# Editing a nanobody against an Asgard CBS domain protein

The target is a CBS domain-containing protein from the Asgard archaea. The binder is a 125-residue nanobody.

Target sequence: MDKHKELLVRDIMNSDVEVLPMNATVQQAANEMREKEIGSLIIVDPNDSEKPIGIITERDMNNRVVAENKIPNKVLCKEVMSSPVASISPMVKLINAMHQMATQHIKRLIVIEQHKMVGIISQSDILQIAPYLIEVLQDMANIVKESYQTEFTAGYCQLCENWSDILVEVDGLYICPDCKEKQPSLEPSEY

Starting nanobody: QVQLVESGGGSVQAGGSLRLSCAASGSTDDIQIMGWFRQAPGKEREGVAALEVYDGDTYYADSVKGRFTVSLDNAKNTVYLQMNSLKPEDTALYYCAASNLGWIDFLAGDNANYWGQGTQVTVSA

Predicted complex (target, then binder):
Amino acid sequence: MDKHKELLVRDIMNSDVEVLPMNATVQQAANEMREKEIGSLIIVDPNDSEKPIGIITERDMNNRVVAENKIPNKVLCKEVMSSPVASISPMVKLINAMHQMATQHIKRLIVIEQHKMVGIISQSDILQIAPYLIEVLQDMANIVKESYQTEFTAGYCQLCENWSDILVEVDGLYICPDCKEKQPSLEPSEY
Amino acid sequence: QVQLVESGGGSVQAGGSLRLSCAASGSTDDIQIMGWFRQAPGKEREGVAALEVYDGDTYYADSVKGRFTVSLDNAKNTVYLQMNSLKPEDTALYYCAASNLGWIDFLAGDNANYWGQGTQVTVSA
Repeated sequence: MDKHKELLVRDIMNSDVEVLPMNATVQQAANEMREKEIGSLIIVDPNDSEKPIGIITERDMNNRVVAENKIPNKVLCKEVMSSPVASISPMVKLINAMHQMATQHIKRLIVIEQHKMVGIISQSDILQIAPYLIEVLQDMANIVKESYQTEFTAGYCQLCENWSDILVEVDGLYICPDCKEKQPSLEPSEY
Repeated sequence: QVQLVESGGGSVQAGGSLRLSCAASGSTDDIQIMGWFRQAPGKEREGVAALEVYDGDTYYADSVKGRFTVSLDNAKNTVYLQMNSLKPEDTALYYCAASNLGWIDFLAGDNANYWGQGTQVTVSA
């Protein structure tokens, strides 16, 4: 990632914005979240599905309905939703959006352009791409430095027991690149 | 680190016009919304007008809609409030405000990150 090609909110946001009107029940919100496999919904004006007025999350329902021993089909989304809703332009640099979420303790932002909801962005969306961003930055740095590096850890892979001229440490194991690729959910150890 | 400096306040007769300016300096790249609030003596501060920096969307309080216009000069990082058909009830200390986030109800709340010191507008009958 170079300085002239920065990620914007629009590059990472979820453009499939799921909405419910404010007079929908919490039970309807829970069903929609389950059916769509999503953790939040934008609450809108019943007369204008483009007008956001709040956001409701699984945490809101847990804290304000379940923990309060309330009946979900008797509680309206407007009673449980978070409002006012913070928003951001799709043209904002991703790093600036991350900074604002962190400093203002906001986990989700509605993305608005010309009075229209065009997406939603969350801290989890940003965190999902963080390893990729680190790898891209490392690859860019390694292009400059690889002409000078000569040291590698060589040995037998602790998973497949084949010899490798290059071993990486993953979760306390020294494994070959082939074995590392088969375990993409593992983070490499430091260095 | 944003500093907001207002100017353009003054006295005017009812029916007259004034134009307020608010120059922003410092780390202005993060500003999403700029706007104007006002506070009359003995009253709570209320939102007047706001503008989304990136797309130019505008918002107005019902009491000023049709009479006031908010605009932005990006080259100067300056927001303006053109106030026409002024009434004595528009008399107030006018504050420039800015936020690093957009807020759906920016004018109704106190979600601004930065505030100016205010400029007085007085409208005589």

The site spans a polar helix face (N96, Q100, Q104), a stretch of loop and strand from P84 to V92, nearby hydrophobic residues such as P52, I106 and L109, and a loop carrying Q114 and H115. The nanobody meets it with all three binding loops, CDR1 to CDR3. Numbering is sequential along each chain, with no antibody scheme applied.

Every structure, gain, loss and tie here is computed rather than measured. Each variant is compared with the parent sequence, meaning the best design so far. Edits always name binder residues.

## Y59R, N111P and N113Y

The verdict on this variant is an impaired binder, by prediction. In the parent, Y59 of CDR2 rests against target H115, while N111 and N113 of CDR3 graze target P84 and Q104. None of the replacements holds a steady contact, and binder D57 loses its hydrogen bond to the target's Q114 backbone. Losing the aromatic ring beside H115 is a plausible cost, though the edits cannot be separated.

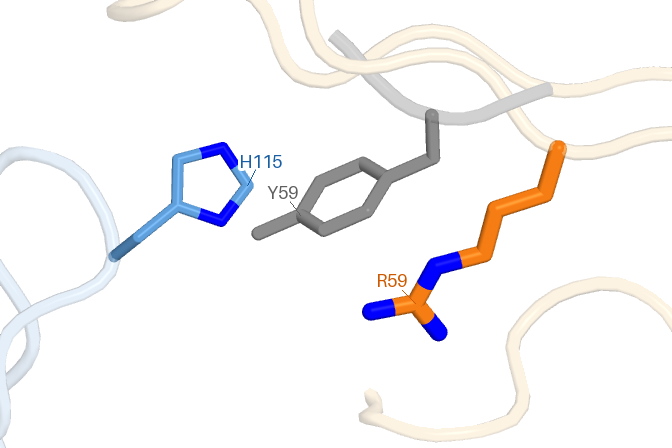
Y59R beside target H115, with the old side chain in gray, the new one in orange and target residues in blue. Throughout, dashed lines are the polar contacts of just the one model drawn; some don't hold up in repeat predictions, and the text doesn't count them.

## N100E, L101I and I104F

Built from the same parent, this variant is predicted to bind far more weakly. In the parent's CDR3, N100 lies against target Q100, L101 against target Q100, Q104 and L109, and I104 against target P52 and V85. The edits add charge, shift a branch point and introduce a ring. No reliable pose emerges, so contacts cannot tell us which change matters.

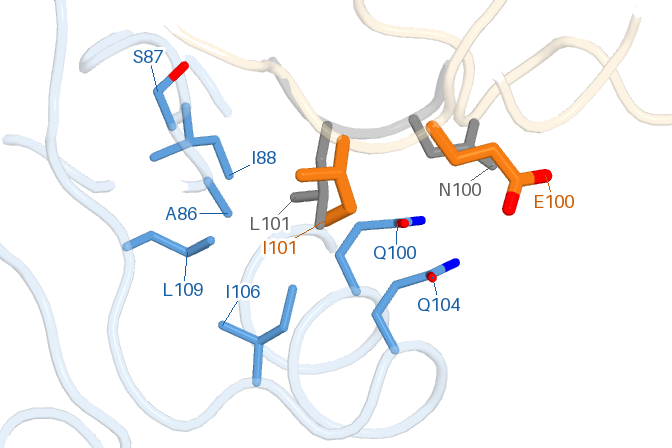
L101I and N100E near target Q100, Q104, I106 and L109.

## Q32N

Once Q32N is in the sequence, predicted affinity is far lower. Q32, in CDR1, hydrogen-bonds to the backbone of target S89. Asparagine offers the same amide on a shorter arm, which might matter in this parent, but the model finds no convincing placement for the variant and the cause stays uncertain.

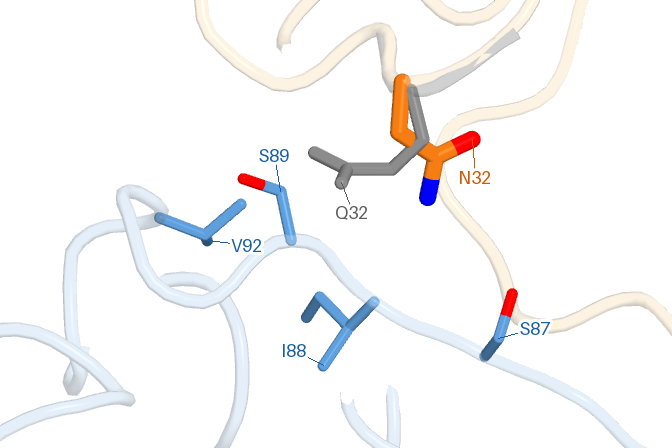
Q32N laid onto the parent's pose, near target S87, I88, S89 and V92.

## N100H

The prediction for N100H is an equivalent binder. Histidine sits against target Q100 much as asparagine does, suggesting room for a polar ring. Elsewhere, binder D57 trades its hydrogen bond to the target's Q114 backbone for one to H115. The parent stays.

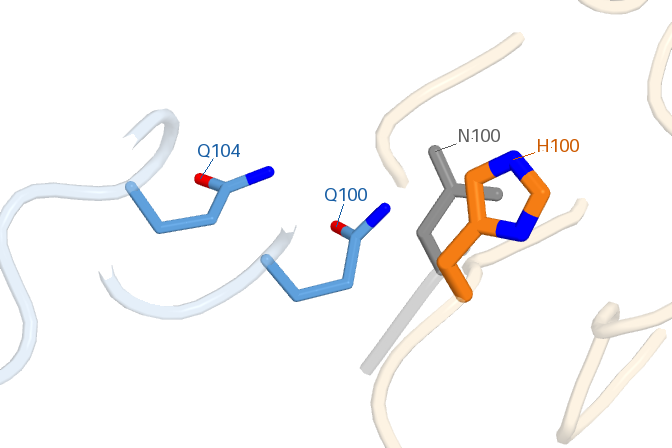
N100H beside target Q100 and Q104.

## D30N, D55T and L101F

This variant comes out as a much weaker binder in the model. In the parent, D30 of CDR1 hydrogen-bonds to target N96, D55 of CDR2 bonds to the target's Q114 backbone, and L101 lies between the target's helix and L109. With both charges removed and the leucine enlarged, there is no trustworthy pose to explain the loss.

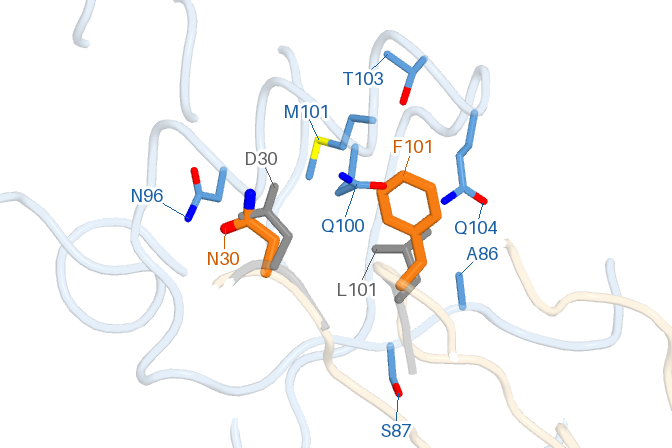
L101F and D30N laid onto the parent's pose, near target A86, N96, Q100 and Q104.

## I104T

With I104T in place, affinity is expected to rise. Isoleucine packs against target P52 and V85, and its backbone hydrogen-bonds to that of V85. Threonine keeps all of this and adds a side-chain hydrogen bond to the V85 backbone. It branches like isoleucine but carries a hydroxyl, which probably suits a spot where hydrophobic side chains flank exposed backbone. I104T joins the parent sequence.

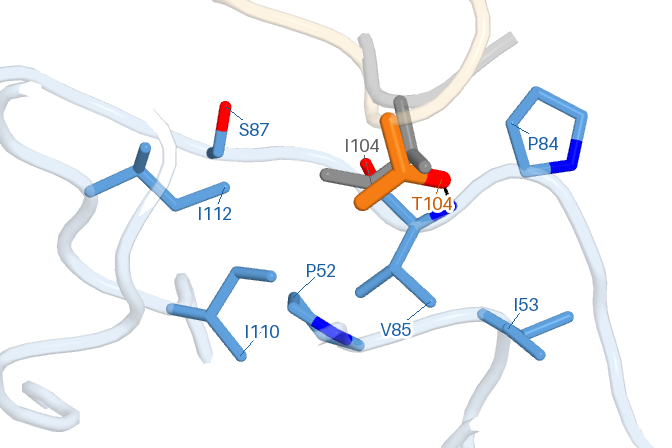
I104T near target P52, P84, V85 and S87.

## D30N, T104I and N111P

The computed verdict here is an impaired binder. N30 preserves aspartate's hydrogen bond and packing with target N96. Returning to isoleucine removes the hydroxyl's bond to target V85, and P111 loses the light touch on target P84. The reversal at binder position 104 likely contributes, since that swap has been tested alone.

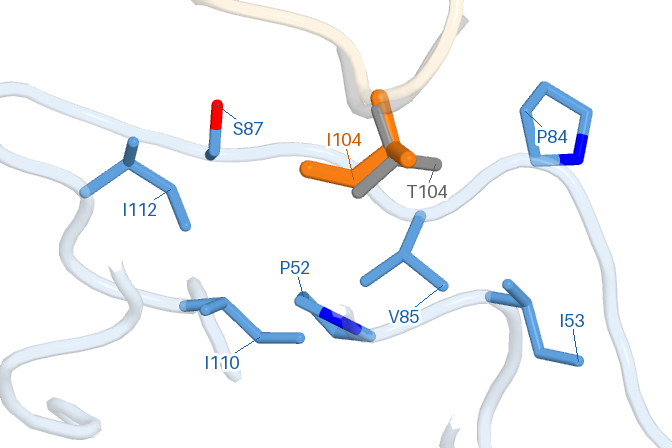
T104I near target P52, P84, V85 and S87.

## D57S

Toward the target, the D57S variant is predicted to be the stronger binder. In CDR2, D57 touches target Q114 and H115 and hydrogen-bonds to the H115 backbone. Serine keeps only the packing on H115, and binder D30 also stops packing against target N96. These losses do not explain a gain. One possibility is that shedding a negative charge helps near target E113. D57S is carried forward.

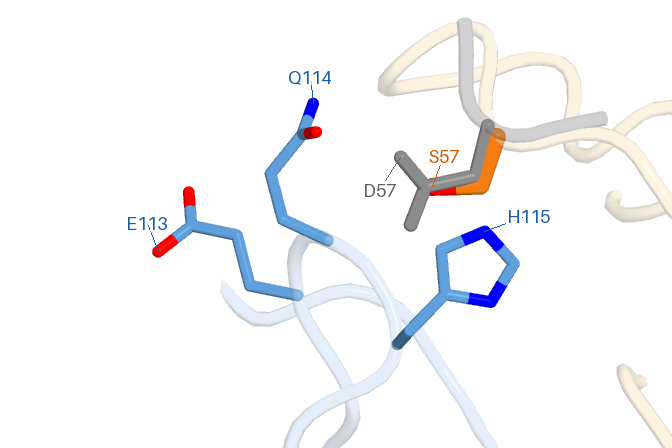
D57S beside target E113, Q114 and H115.

## D30L, Y54V and N113S

These edits lower the predicted affinity. L30 replaces a hydrogen bond to target N96 with simple packing, and S113 loses a faint contact with target Q104. In CDR2, Y54 covers target S89, M91 and V92, whereas valine only brushes S89 and M91. Uncovering that largely hydrophobic patch is a likely cost, though Y54V is not tested alone.

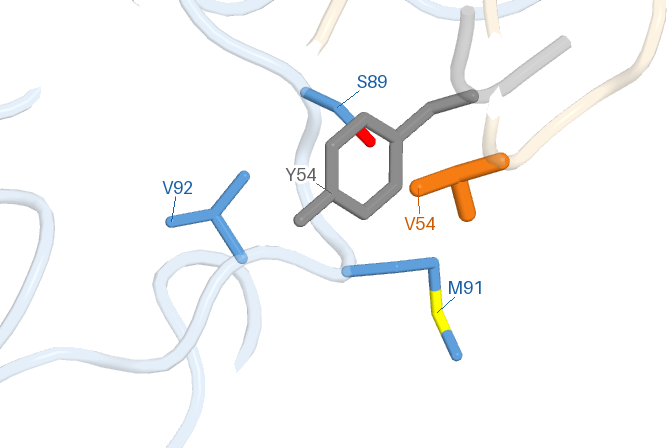
Y54V facing target S89, M91 and V92.

## D55S

The prediction for D55S is a severely impaired binder. D55 packs against target Q114 and hydrogen-bonds to it through both side chain and backbone. The serine variant has no dependable pose, like the earlier one containing D55T. Aspartate's reach and ability to accept hydrogen bonds may be hard for a short hydroxyl side chain to replace.

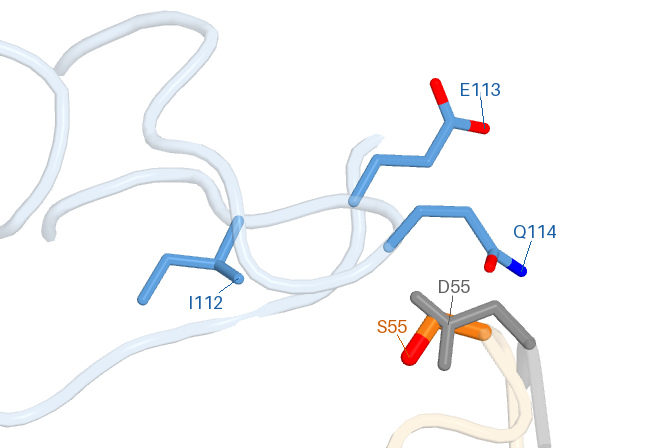
D55S laid onto the parent's pose, near target I112, E113 and Q114.

## D30N, Q32N and N100H

This combination is modelled as a stronger binder than its parent. N30 packs against target N96 in place of aspartate's hydrogen bond, N32 keeps the bond to the target's S89 backbone, and H100 stays against target Q100. Binder L101 gains contact with target I88 and loses target Q104, a more hydrophobic setting that may suit leucine.

No single edit can take the credit. Q32N alone fared very badly in an earlier parent, yet asparagine clearly reaches S89 here, so its effect seems to depend on the surrounding sequence. All three edits are kept.

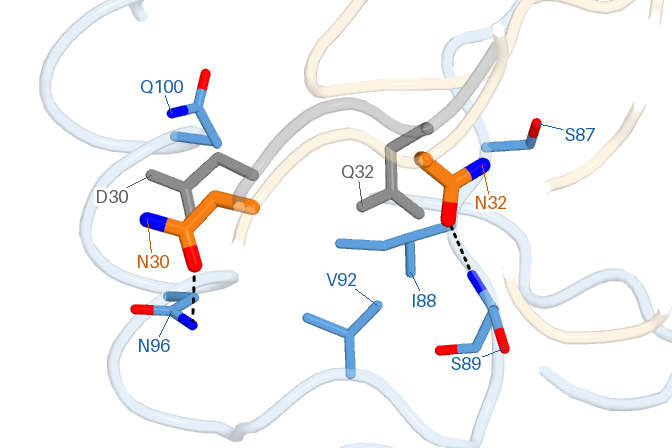
Q32N and D30N near target I88, S89, V92 and N96.

## S57A

With S57A, predicted affinity is essentially unchanged. Alanine rests on target H115 as serine does, and the backbone of binder T58 gains a hydrogen bond to H115. The hydroxyl appears dispensable, consistent with a small, uncharged residue being enough. The parent keeps serine.

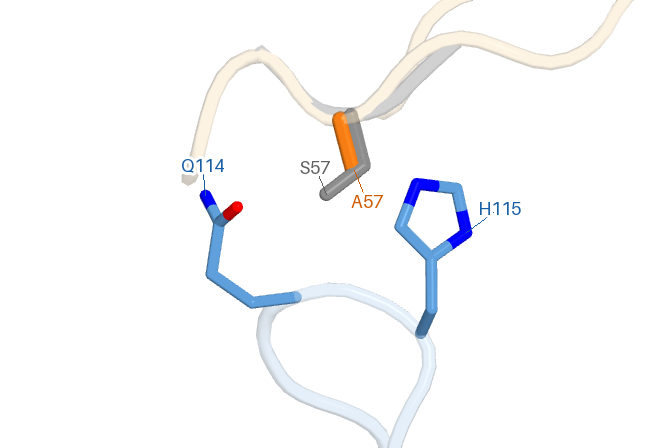
S57A beside target Q114 and H115.

## L101W

The model's verdict on L101W is a badly impaired binder. Leucine contacts target I88, Q100 and L109. Tryptophan keeps these and also reaches target A86, M101, Q104 and I106. Touching more is evidently not the same as fitting better, and the large ring may crowd the space between helix and strand.

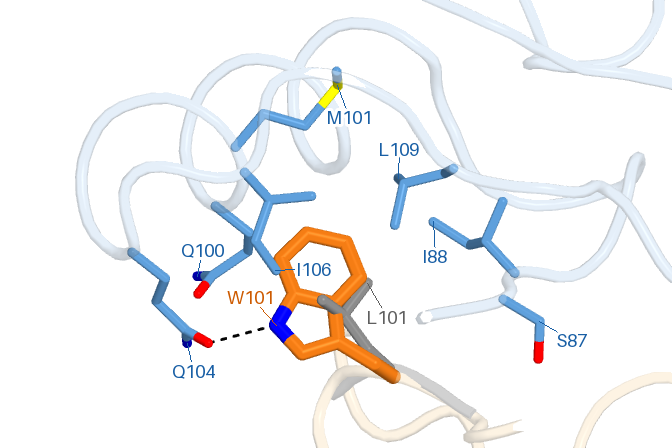
L101W among target I88, Q100, M101, Q104, I106 and L109.

## H100E, G102L and N111F

This CDR3 variant is expected to be far weaker than its parent. E100 adds a hydrogen bond to target Q100, L102 retains glycine's backbone bonds to target S87, and F111 turns a graze of target P84 into packing. Binder L101 also gains target A86, but N32 loses its bond to the target's S89 backbone. The contacts hardly account for so large a drop. The added charge, or strain from replacing glycine, could be responsible.

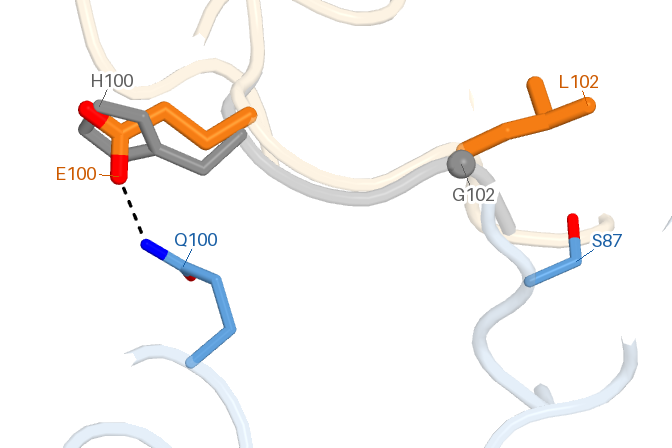
G102L and H100E beside target S87 and Q100.

## N30P

Once N30P is in the sequence, predicted affinity stays about level. Proline packs against target N96 as asparagine does. Binder D29 gains hydrogen bonds to target H99 and Q100, and the binder's T58 backbone gains one to target H115, with no net benefit. The edit is not kept.

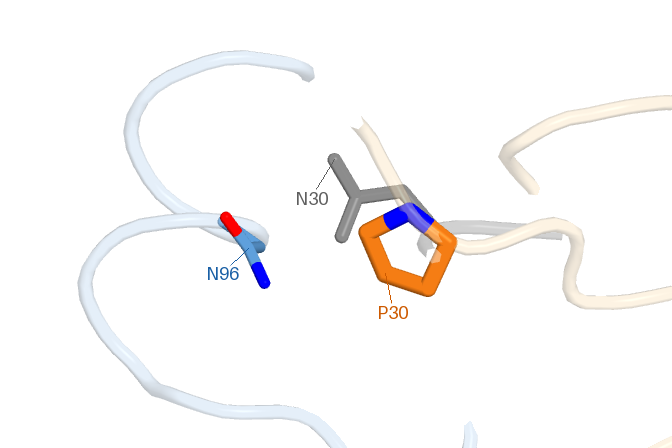
N30P beside target N96.

## The best design overall

The best design carries D30N, Q32N, D57S, N100H and I104T. It is predicted to bind far better than the starting nanobody, with moderate confidence in the modelled interface.

Final sequence: QVQLVESGGGSVQAGGSLRLSCAASGSTDNINIMGWFRQAPGKEREGVAALEVYDGSTYYADSVKGRFTVSLDNAKNTVYLQMNSLKPEDTALYYCAASHLGWTDFLAGDNANYWGQGTQVTVSA

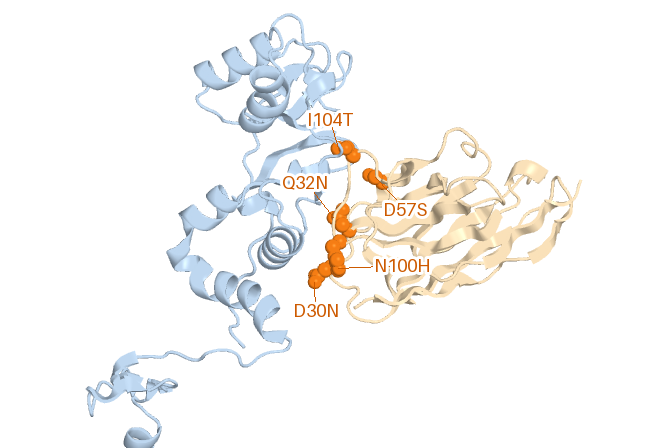
The final complex, with the target in pale blue, the binder in pale orange and side chains that differ from the start as orange spheres.

## What this target wants

The predictions favor a CDR3 that follows the target's backbone from V85 to S87. Binder G102 bonds to target S87, and T104 combines packing with a hydroxyl for the V85 backbone. Between them, the unedited W103 covers target P84, V85, A86 and I106. Binder position 101 suits leucine, while position 100 accepts asparagine or histidine.

In CDR2, they favor aspartate at 55 for target Q114 and a small, uncharged residue at 57. The tyrosines at 54 and 59 look worth keeping, though both were changed only alongside other edits. In CDR1, position 30 takes asparagine or proline, and position 32 supplies an amide for the target's S89 backbone, with asparagine succeeding only in the later, combined variant.

The clearest edits to avoid are L101W and D55S. E100, L102 and P111 in the binder are also suspect, but appear only in combinations. Extra contacts alone are a poor guide to predicted affinity at this site.